# Designing a nanobody against a DUF1413 domain-containing protein

The target is a DUF1413 domain-containing protein from a Hyphomicrobiales bacterium.

Target sequence: MDQNETEKLRKAIAQRPEGQFHLSDLYGEEWDQICIGDKVKLGNAFQKAVASNEFENVEDTGEKHDGGRVYVKGGQD

Starting nanobody, numbered sequentially along the chain: QVQLVESGGGSVQAGGSLRLSCAASGSNIRILSAGWYRQAPGKQRELVAAINSGGVAKYADFVKGRFTISRDNAKNTVYLQMNSLKPEDTAVYYCKARILRRGPYLSTRTYWGQGTQVTVSS

Predicted complex (target, then binder):
Amino acid sequence: MDQNETEKLRKAIAQRPEGQFHLSDLYGEEWDQICIGDKVKLGNAFQKAVASNEFENVEDTGEKHDGGRVYVKGGQD
Amino acid sequence: QVQLVESGGGSVQAGGSLRLSCAASGSNIRILSAGWYRQAPGKQRELVAAINSGGVAKYADFVKGRFTISRDNAKNTVYLQMNSLKPEDTAVYYCKARILRRGPYLSTRTYWGQGTQVTVSS
Repeated sequence: MDQNETEKLRKAIAQRPEGQFHLSDLYGEEWDQICIGDKVKLGNAFQKAVASNEFENVEDTGEKHDGGRVYVKGGQD
Repeated sequence: QVQLVESGGGSVQAGGSLRLSCAASGSNIRILSAGWYRQAPGKQRELVAAINSGGVAKYADFVKGRFTISRDNAKNTVYLQMNSLKPEDTAVYYCKARILRRGPYLSTRTYWGQGTQVTVSS
């Protein structure tokens, strides 16, 4: 995932409330214009980037629910 | 119910080593991220090391090179290997973890351990 796209996603994450989200939430309505194959590539790239700590306060739950893999934007309980 | 159980603290001579363990217990749980904090008498609690879900670690400036944080996902356990210990490392060490709990809904919550004493004698 290139640096320009990473920075776009960081901005989208910063605007979200704490809690669970899917990658599709970061793209909004643009997600519906992305073909299935590219959605899979984006999902894999995002998962690797999260594991590499490229996104502050984002954690991979490892769970899949409606709409794909579930991530958490962190905060204090 | 979820608990973090710390072990491995104790007394050692300067230059010695200790390995702290922090095991998460409970049904249908997984550690997402974790960290070790310490608090010496009269001081504020401070971050020592943290590790994310992918195994990437970060360390406070004062501990780089001497301590290593690691995790064993199969055992829901986080470790702090402490080498070249100095008297100024004397403190209560706390495990903090964000834990995913499976059920009708996914939930996450942060837990703290009770703390374990580390004492380093000159």

Every structure here is a computed model, so each effect on binding is a prediction rather than a measurement.

## Round 1

Problem: The binder's Leu32 (CDR1) grazes target Glu59, Asp60 and Thr61, and its Asn52 (CDR2) grazes target Val50, Ala51 and Asn53. Is Leu32→Gly with Asn52→Asp predicted to bind more strongly, more weakly or the same?

Solution: Much more weakly, and the model finds no reliable pose. Glycine may loosen CDR1, and aspartate brings negative charge toward an acidic surface, but their effects cannot be separated. The starting design remains the parent sequence.

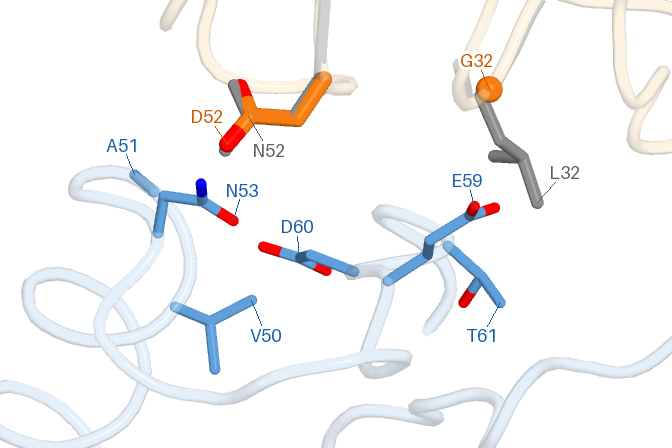
Leu32→Gly and Asn52→Asp overlaid on the earlier pose, with old side chains gray, new ones orange, and target residues, including Ala51 and Glu59, blue. Here and below, any dashes link polar atoms that lie close in one sampled model; the text goes by what most predictions agree on, which may be fewer bonds.

## Round 2

Problem: The binder's Leu100 (CDR3) rests against target Thr61 and Glu63. How should Leu100→Phe rank against the parent sequence in predicted binding?

Solution: Far below it, with no dependable placement. A rigid ring probably fits poorly where leucine sits, so leucine stays.

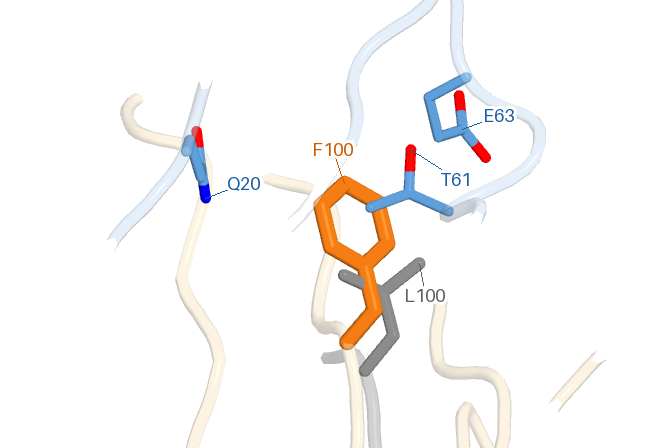
Leu100→Phe with target Gln20, Thr61 and Glu63.

## Round 3

Problem: In the binder's CDR1, Arg30 hydrogen-bonds to the backbone of target Thr61, while Leu32 lightly brushes the target. Do Arg30→Val and Leu32→Val together improve predicted binding?

Solution: No, they worsen it, leaving the pose uncertain. Valine's side chain cannot donate arginine's hydrogen bond, though shortening Leu32 could also matter. Neither is kept.

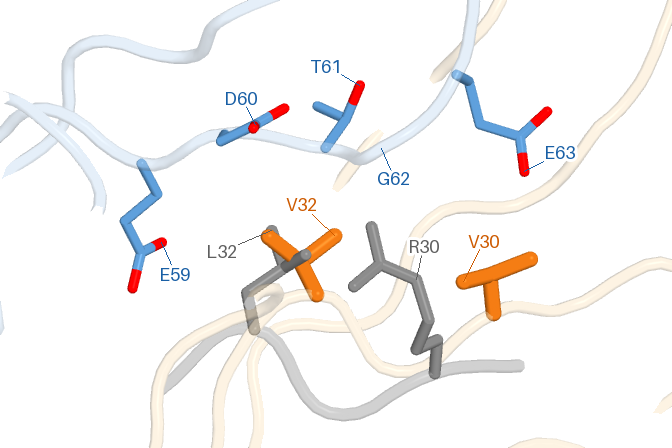
Arg30→Val and Leu32→Val beside target Glu59 through Glu63.

## Round 4

Problem: The binder's Val56 (CDR2) leans on target Ser52, and its Thr110 (CDR3) has no lasting contact. Keep, cut or indifferent: what is the call on Val56→Ser with Thr110→His?

Solution: Indifferent; predicted binding is about flat. Ser56 skims target Asn53, and His110 skims target Gly75 and Asp77. Binder Asn52 gains a hydrogen bond to target Asn53, and binder Arg98 settles against target Val72. Small gains may offset the lost packing. The parent sequence stands.

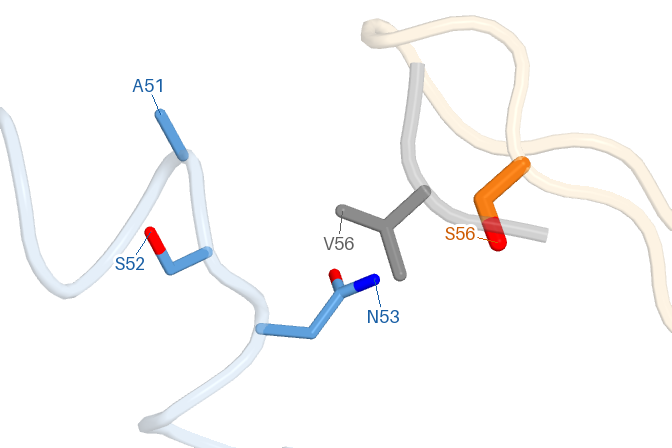
Val56→Ser near target Ala51, Ser52 and Asn53.

## Round 5

Problem: The binder's Arg109 (CDR3) makes no persistent target contact. Sort Arg109→Asn by its predicted effect: stronger binder, weaker binder or no change?

Solution: Essentially no change. Asparagine also stays clear of the target, suggesting that this side chain contributes little. The substitution is not adopted.

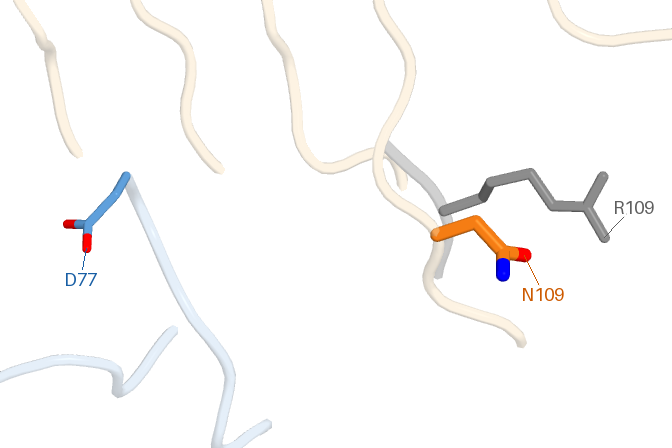
Arg109→Asn with target Asp77.

## Round 6

Problem: The binder's Val56 sits against target Ser52, at the end of a helix. Where does Val56→Asp rank in predicted binding?

Solution: Below the parent sequence, without a trustworthy pose. Serine was tolerated here in round 4, so the likelier trouble is negative charge near target Glu54, more than the loss of valine. Val56 stays.

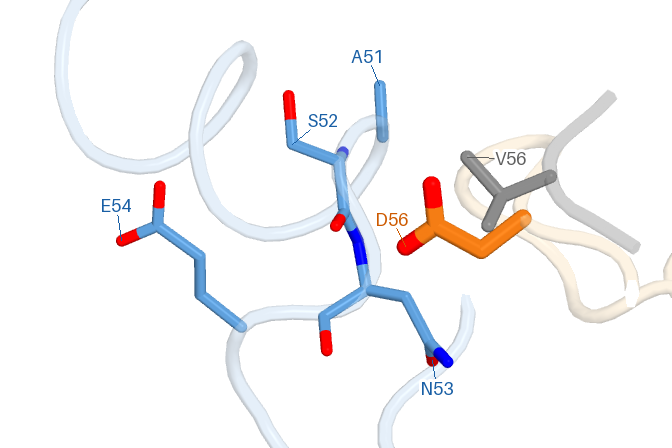
Val56→Asp overlaid on the earlier pose, beside target Ser52, Asn53 and Glu54.

## Round 7

Problem: The binder's Ser33 (CDR1) hydrogen-bonds to Glu59, on a target strand. Is Ser33→Lys expected to make the nanobody stick better?

Solution: Yes, predicted binding improves. Lys33 lies along target Glu59 and makes a backbone hydrogen bond with it, although binder Arg98 loses its salt bridge to that glutamate. A long, positive side chain plausibly suits this acidic patch. This variant becomes the parent sequence.

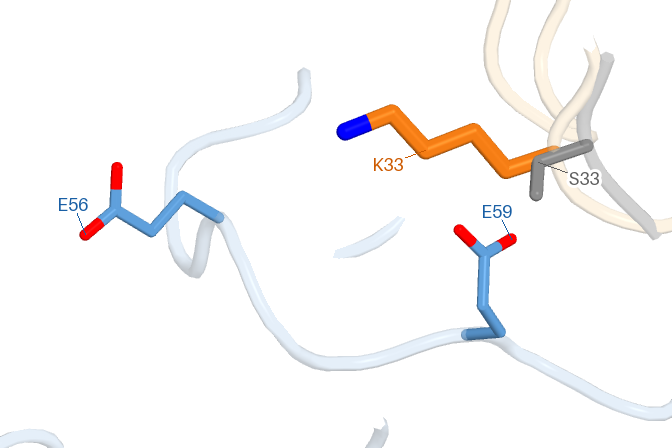
Ser33→Lys with target Glu56 and Glu59.

## Round 8

Problem: The binder's Leu106 (CDR3) makes a backbone hydrogen bond with target Gln20 and nestles against target Glu63, His65 and Val70. What is the call on Leu106→Gln?

Solution: Cut; predicted binding falls sharply, and no convincing pose emerges. Glutamine offers the same backbone, so the loss probably comes from putting a polar amide where leucine covers Val70 and its neighbors.

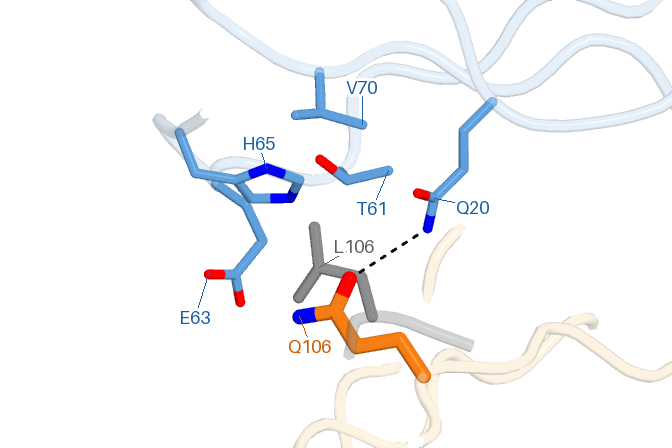
Leu106→Gln among target Gln20, Glu63, His65 and Val70.

## Round 9

Problem: The binder's Asn52 now hydrogen-bonds to the backbone of target Ala51. Does the model class Asn52→Val as stronger, weaker or unchanged?

Solution: Far weaker, with no settled pose. Valine cannot replace the amide's hydrogen bond. Aspartate, tried in round 1, also lacks a side-chain donor, so donating to the end of the target helix may be what matters. Asn52 stays.

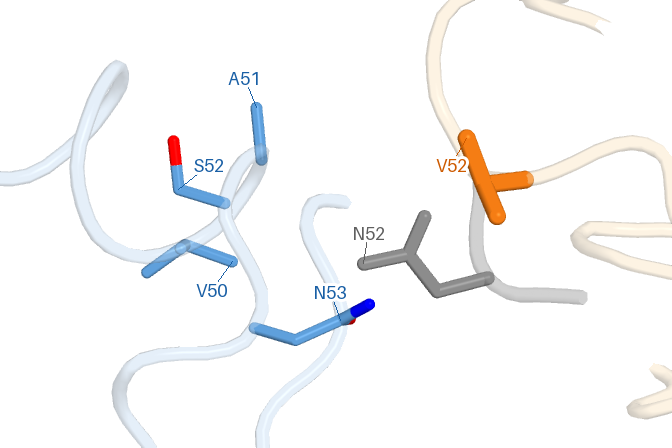
Asn52→Val beside target Val50 through Asn53.

## Round 10

Problem: The binder's Arg30 and Arg102 (CDR3) both form salt bridges with target Glu63. Arg102 also presses against that residue, and Arg30 bonds to the target's Thr61 backbone. How does Arg30→Lys with Arg102→Leu rank in predicted binding?

Solution: Above the parent sequence, which it replaces. Lys30 preserves both of arginine's interactions, while Leu102 keeps the packing and gives up the salt bridge. One positive partner for Glu63 may be enough, but neither substitution can be credited alone.

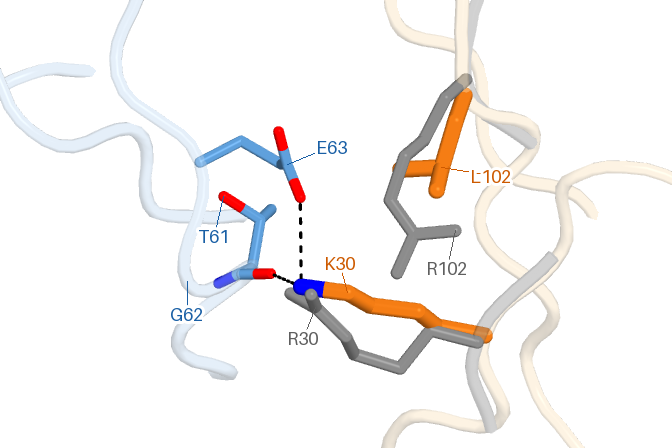
Arg30→Lys and Arg102→Leu with target Thr61, Gly62 and Glu63.

## Round 11

Problem: The binder's Leu100 lies against target Thr61. Would Leu100→Gln help the modeled binding?

Solution: No, it makes it much worse, and the placement becomes unreliable. With both a polar chain and an aromatic ring faring badly, this site seems to need leucine's shape as well as its nonpolar surface. Leucine stays.

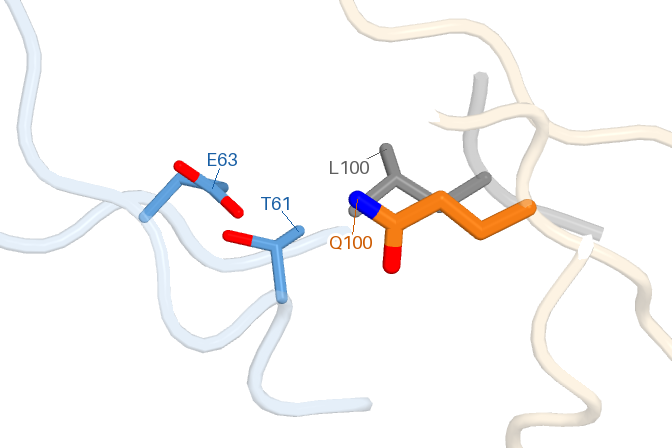
Leu100→Gln with target Thr61 and Glu63.

## Round 12

Problem: The binder's Arg98 (CDR3) now only brushes target Val72, Gly74 and Gly75. Should Arg98→Phe be kept, cut or treated as indifferent?

Solution: Keep; predicted binding improves greatly, giving a new parent sequence. Phe98 packs against all three residues, probably because valine and two glycines offer an open, uncharged surface for a flat ring.

Binder Asn52 also gains a hydrogen bond to the target's Val50 backbone and packing with target Asn53, and binder Lys58 forms a salt bridge with target Asp77. Binder Lys33 loses its backbone bond with target Glu59.

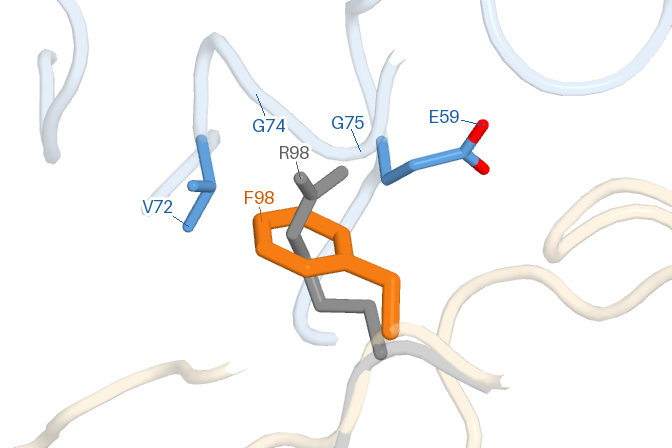
Arg98→Phe with target Glu59, Val72, Gly74 and Gly75.

## Round 13

Problem: The binder's Leu32 now rests on target Glu59, and its Leu102 on target Glu63. Into which predicted bin does Leu32→Phe with Leu102→Phe fall: stronger, weaker or unchanged?

Solution: Much weaker, with no credible pose. Either ring could crowd the interface, and the pair does not reveal which. Both leucines stay.

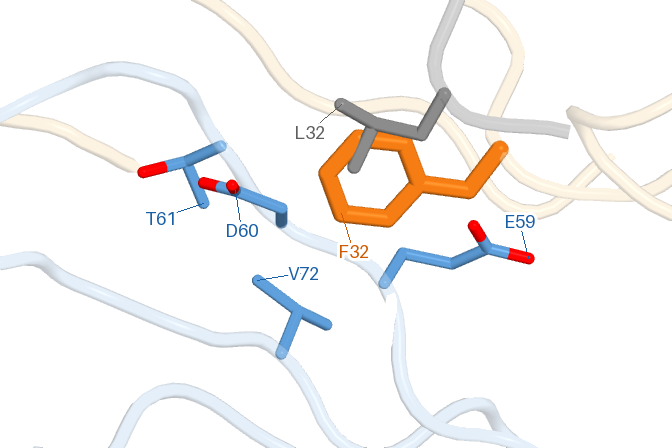
Leu32→Phe near target Glu59, Asp60, Thr61 and Val72.

## Round 14

Problem: The binder's Phe98 covers target Val72, Gly74 and Gly75, and its Leu102 contacts target Glu63. Where does the model rank Phe98→Leu with Leu102→Lys?

Solution: Below the parent sequence, so neither is kept. Lys102 retains the packing and restores a salt bridge to target Glu63, but Leu98 only skims target Glu59 and Gly74. Losing the ring's broad contact is the likelier cause, given round 12, though both positions changed.

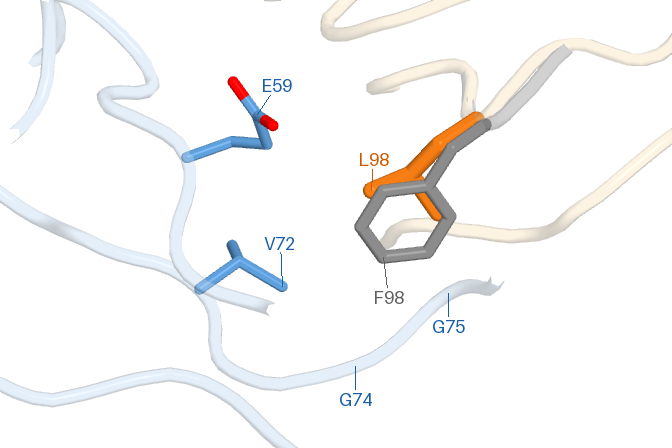
Phe98→Leu with target Glu59, Val72, Gly74 and Gly75.

## Round 15

Problem: The binder's Leu32 sits against target Glu59. Does Leu32→Arg give a better predicted binder?

Solution: No, a far worse one that the model cannot place reliably. Nearby acidic residues evidently do not guarantee a home for positive charge. Every variant replacing Leu32 has lost ground, suggesting that leucine's fit matters, although only this round isolates the position. Leucine stays.

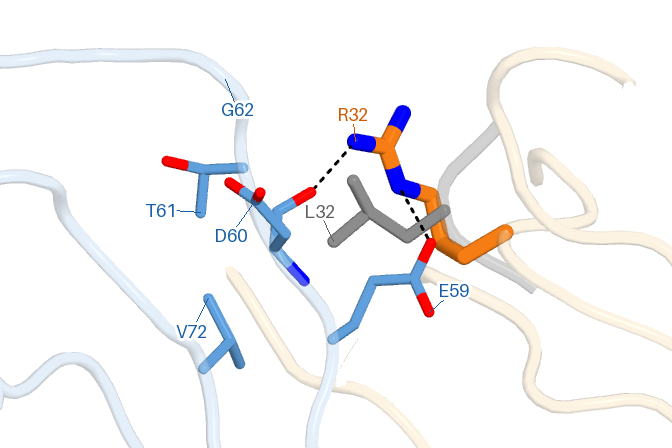
Leu32→Arg beside target Glu59, Asp60, Thr61 and Val72.

## Round 16

Problem: The binder's Ser107 (CDR3) makes glancing contact with target Gln20. What is the call on Ser107→Phe?

Solution: Indifferent; predicted binding hardly moves. The ring makes the same glancing contact, so it probably finds no surface to cover. The parent sequence is unchanged.

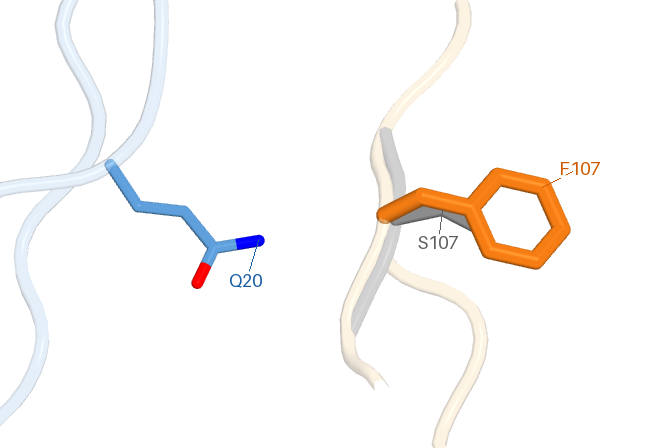
Ser107→Phe with target Gln20.

## Round 17

Problem: In the binder's CDR2, Ser53 fits against target Glu59, hydrogen-bonding with it through backbone and side chain, and also bonds to the target's Asp60 backbone. Neighboring Gly54 grazes target Ala51. Is Ser53→Gln with Gly54→Asp predicted to be stronger, weaker or unchanged?

Solution: Far weaker, with no secure pose. Glutamine may be too long for serine's close network, and aspartate adds bulk and negative charge. Either could be responsible, and both are dropped.

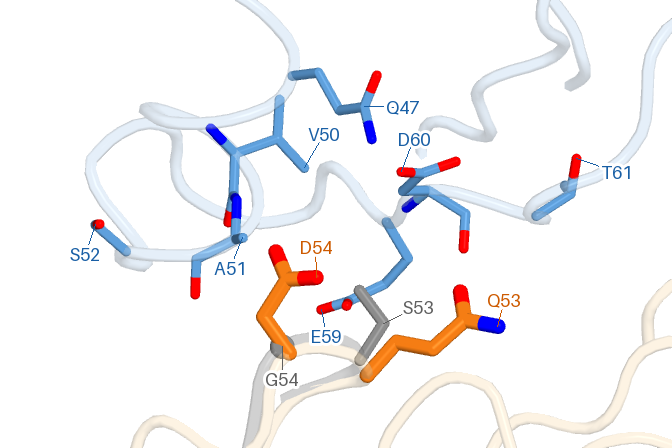
Ser53→Gln and Gly54→Asp overlaid on the earlier pose, near target Ala51, Glu59 and Asp60.

## Round 18

Problem: The binder's Gly54 makes only slight contact with target Ala51. How does Gly54→Asn rank in predicted binding?

Solution: Below the parent sequence. Asn54 packs against target Ala51, and binder Lys58 against target Asp77. However, binder Asn52 trades its bonds to the target's Val50 and Ala51 backbone, and its packing with target Asn53, for a hydrogen bond to Asn53. A side chain at 54 seems to disturb the loop's seating, so glycine stays.

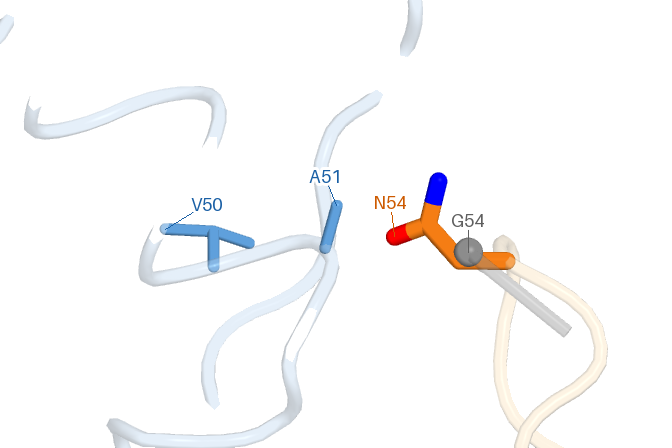
Gly54→Asn with target Val50 and Ala51.

## Round 19

Problem: The binder's Asn52 bonds to the backbone of target Val50 and Ala51 and leans on target Asn53. Its Leu106 contacts target Glu63 and Val70 and makes a backbone bond with target Gln20. Are Asn52→Lys and Leu106→His together expected to improve binding?

Solution: No, predicted binding is much worse, and neither is kept. Lys52 bonds to target Asn53 and the backbone of Phe55, Glu56 and Val58, packs against Asn53 and Glu59, and forms a salt bridge with Glu59. Binder Leu32 also gains contact with target Val72. Yet the bonds to target Val50 and Ala51 disappear, and His106 retains only its backbone bond. Those losses may outweigh the new contacts, but the blame cannot be divided.

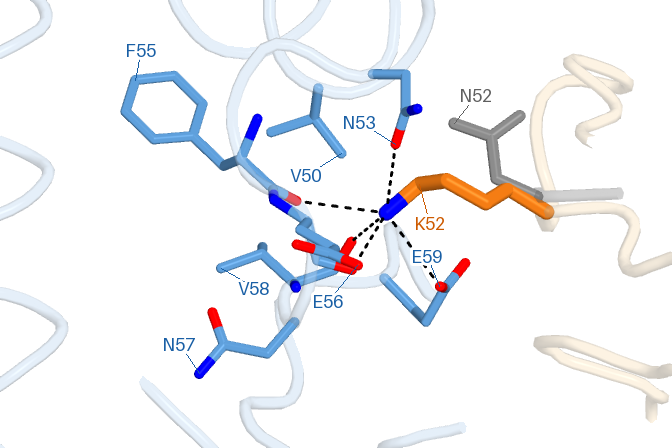
Asn52→Lys with target Val50, Asn53 and Phe55 through Glu59.

## The final design

The best design is the parent sequence from round 12, carrying Arg30→Lys, Ser33→Lys, Arg98→Phe and Arg102→Leu. It is predicted to bind far better than the starting nanobody, and its interface is modeled with confidence.

Final sequence: QVQLVESGGGSVQAGGSLRLSCAASGSNIKILKAGWYRQAPGKQRELVAAINSGGVAKYADFVKGRFTISRDNAKNTVYLQMNSLKPEDTAVYYCKAFILRLGPYLSTRTYWGQGTQVTVSS

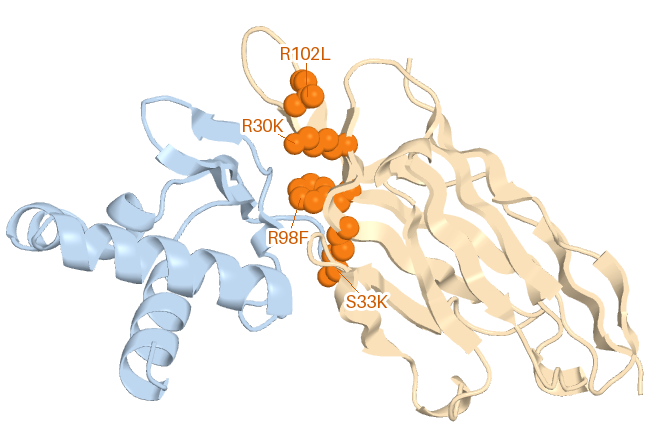
The final complex, with the target pale blue, the binder pale orange and the side chains that differ from the start as orange spheres.

## What this target wants from a binder

The predictions favor fitted nonpolar side chains along the target's strands: an aromatic ring at binder position 98 over target Val72, Gly74 and Gly75, and leucines at binder positions 32, 100 and 106 against target Glu59, Thr61 and Val70, respectively. Leucine also serves at binder position 102, where a salt bridge appears dispensable.

They favor positive charge at selected sites. In the final model, binder Lys30 pairs with target Glu63, while binder Lys33 lies along target Glu59 and joins binder Lys58 in pairing with target Asp77.

In CDR2, they favor small residues: Asn52 bonding to the backbone of the target helix, Ser53 bonding to target Glu59 and Asp60, and Gly54 leaving room. Binder positions 107 and 109 seem to matter little.

The predictions argue against adding negative charge to CDR2, putting polar or bulkier residues in place of Leu32, Leu100 or Leu106, and trading Asn52's bonds to the target backbone for a longer list of contacts.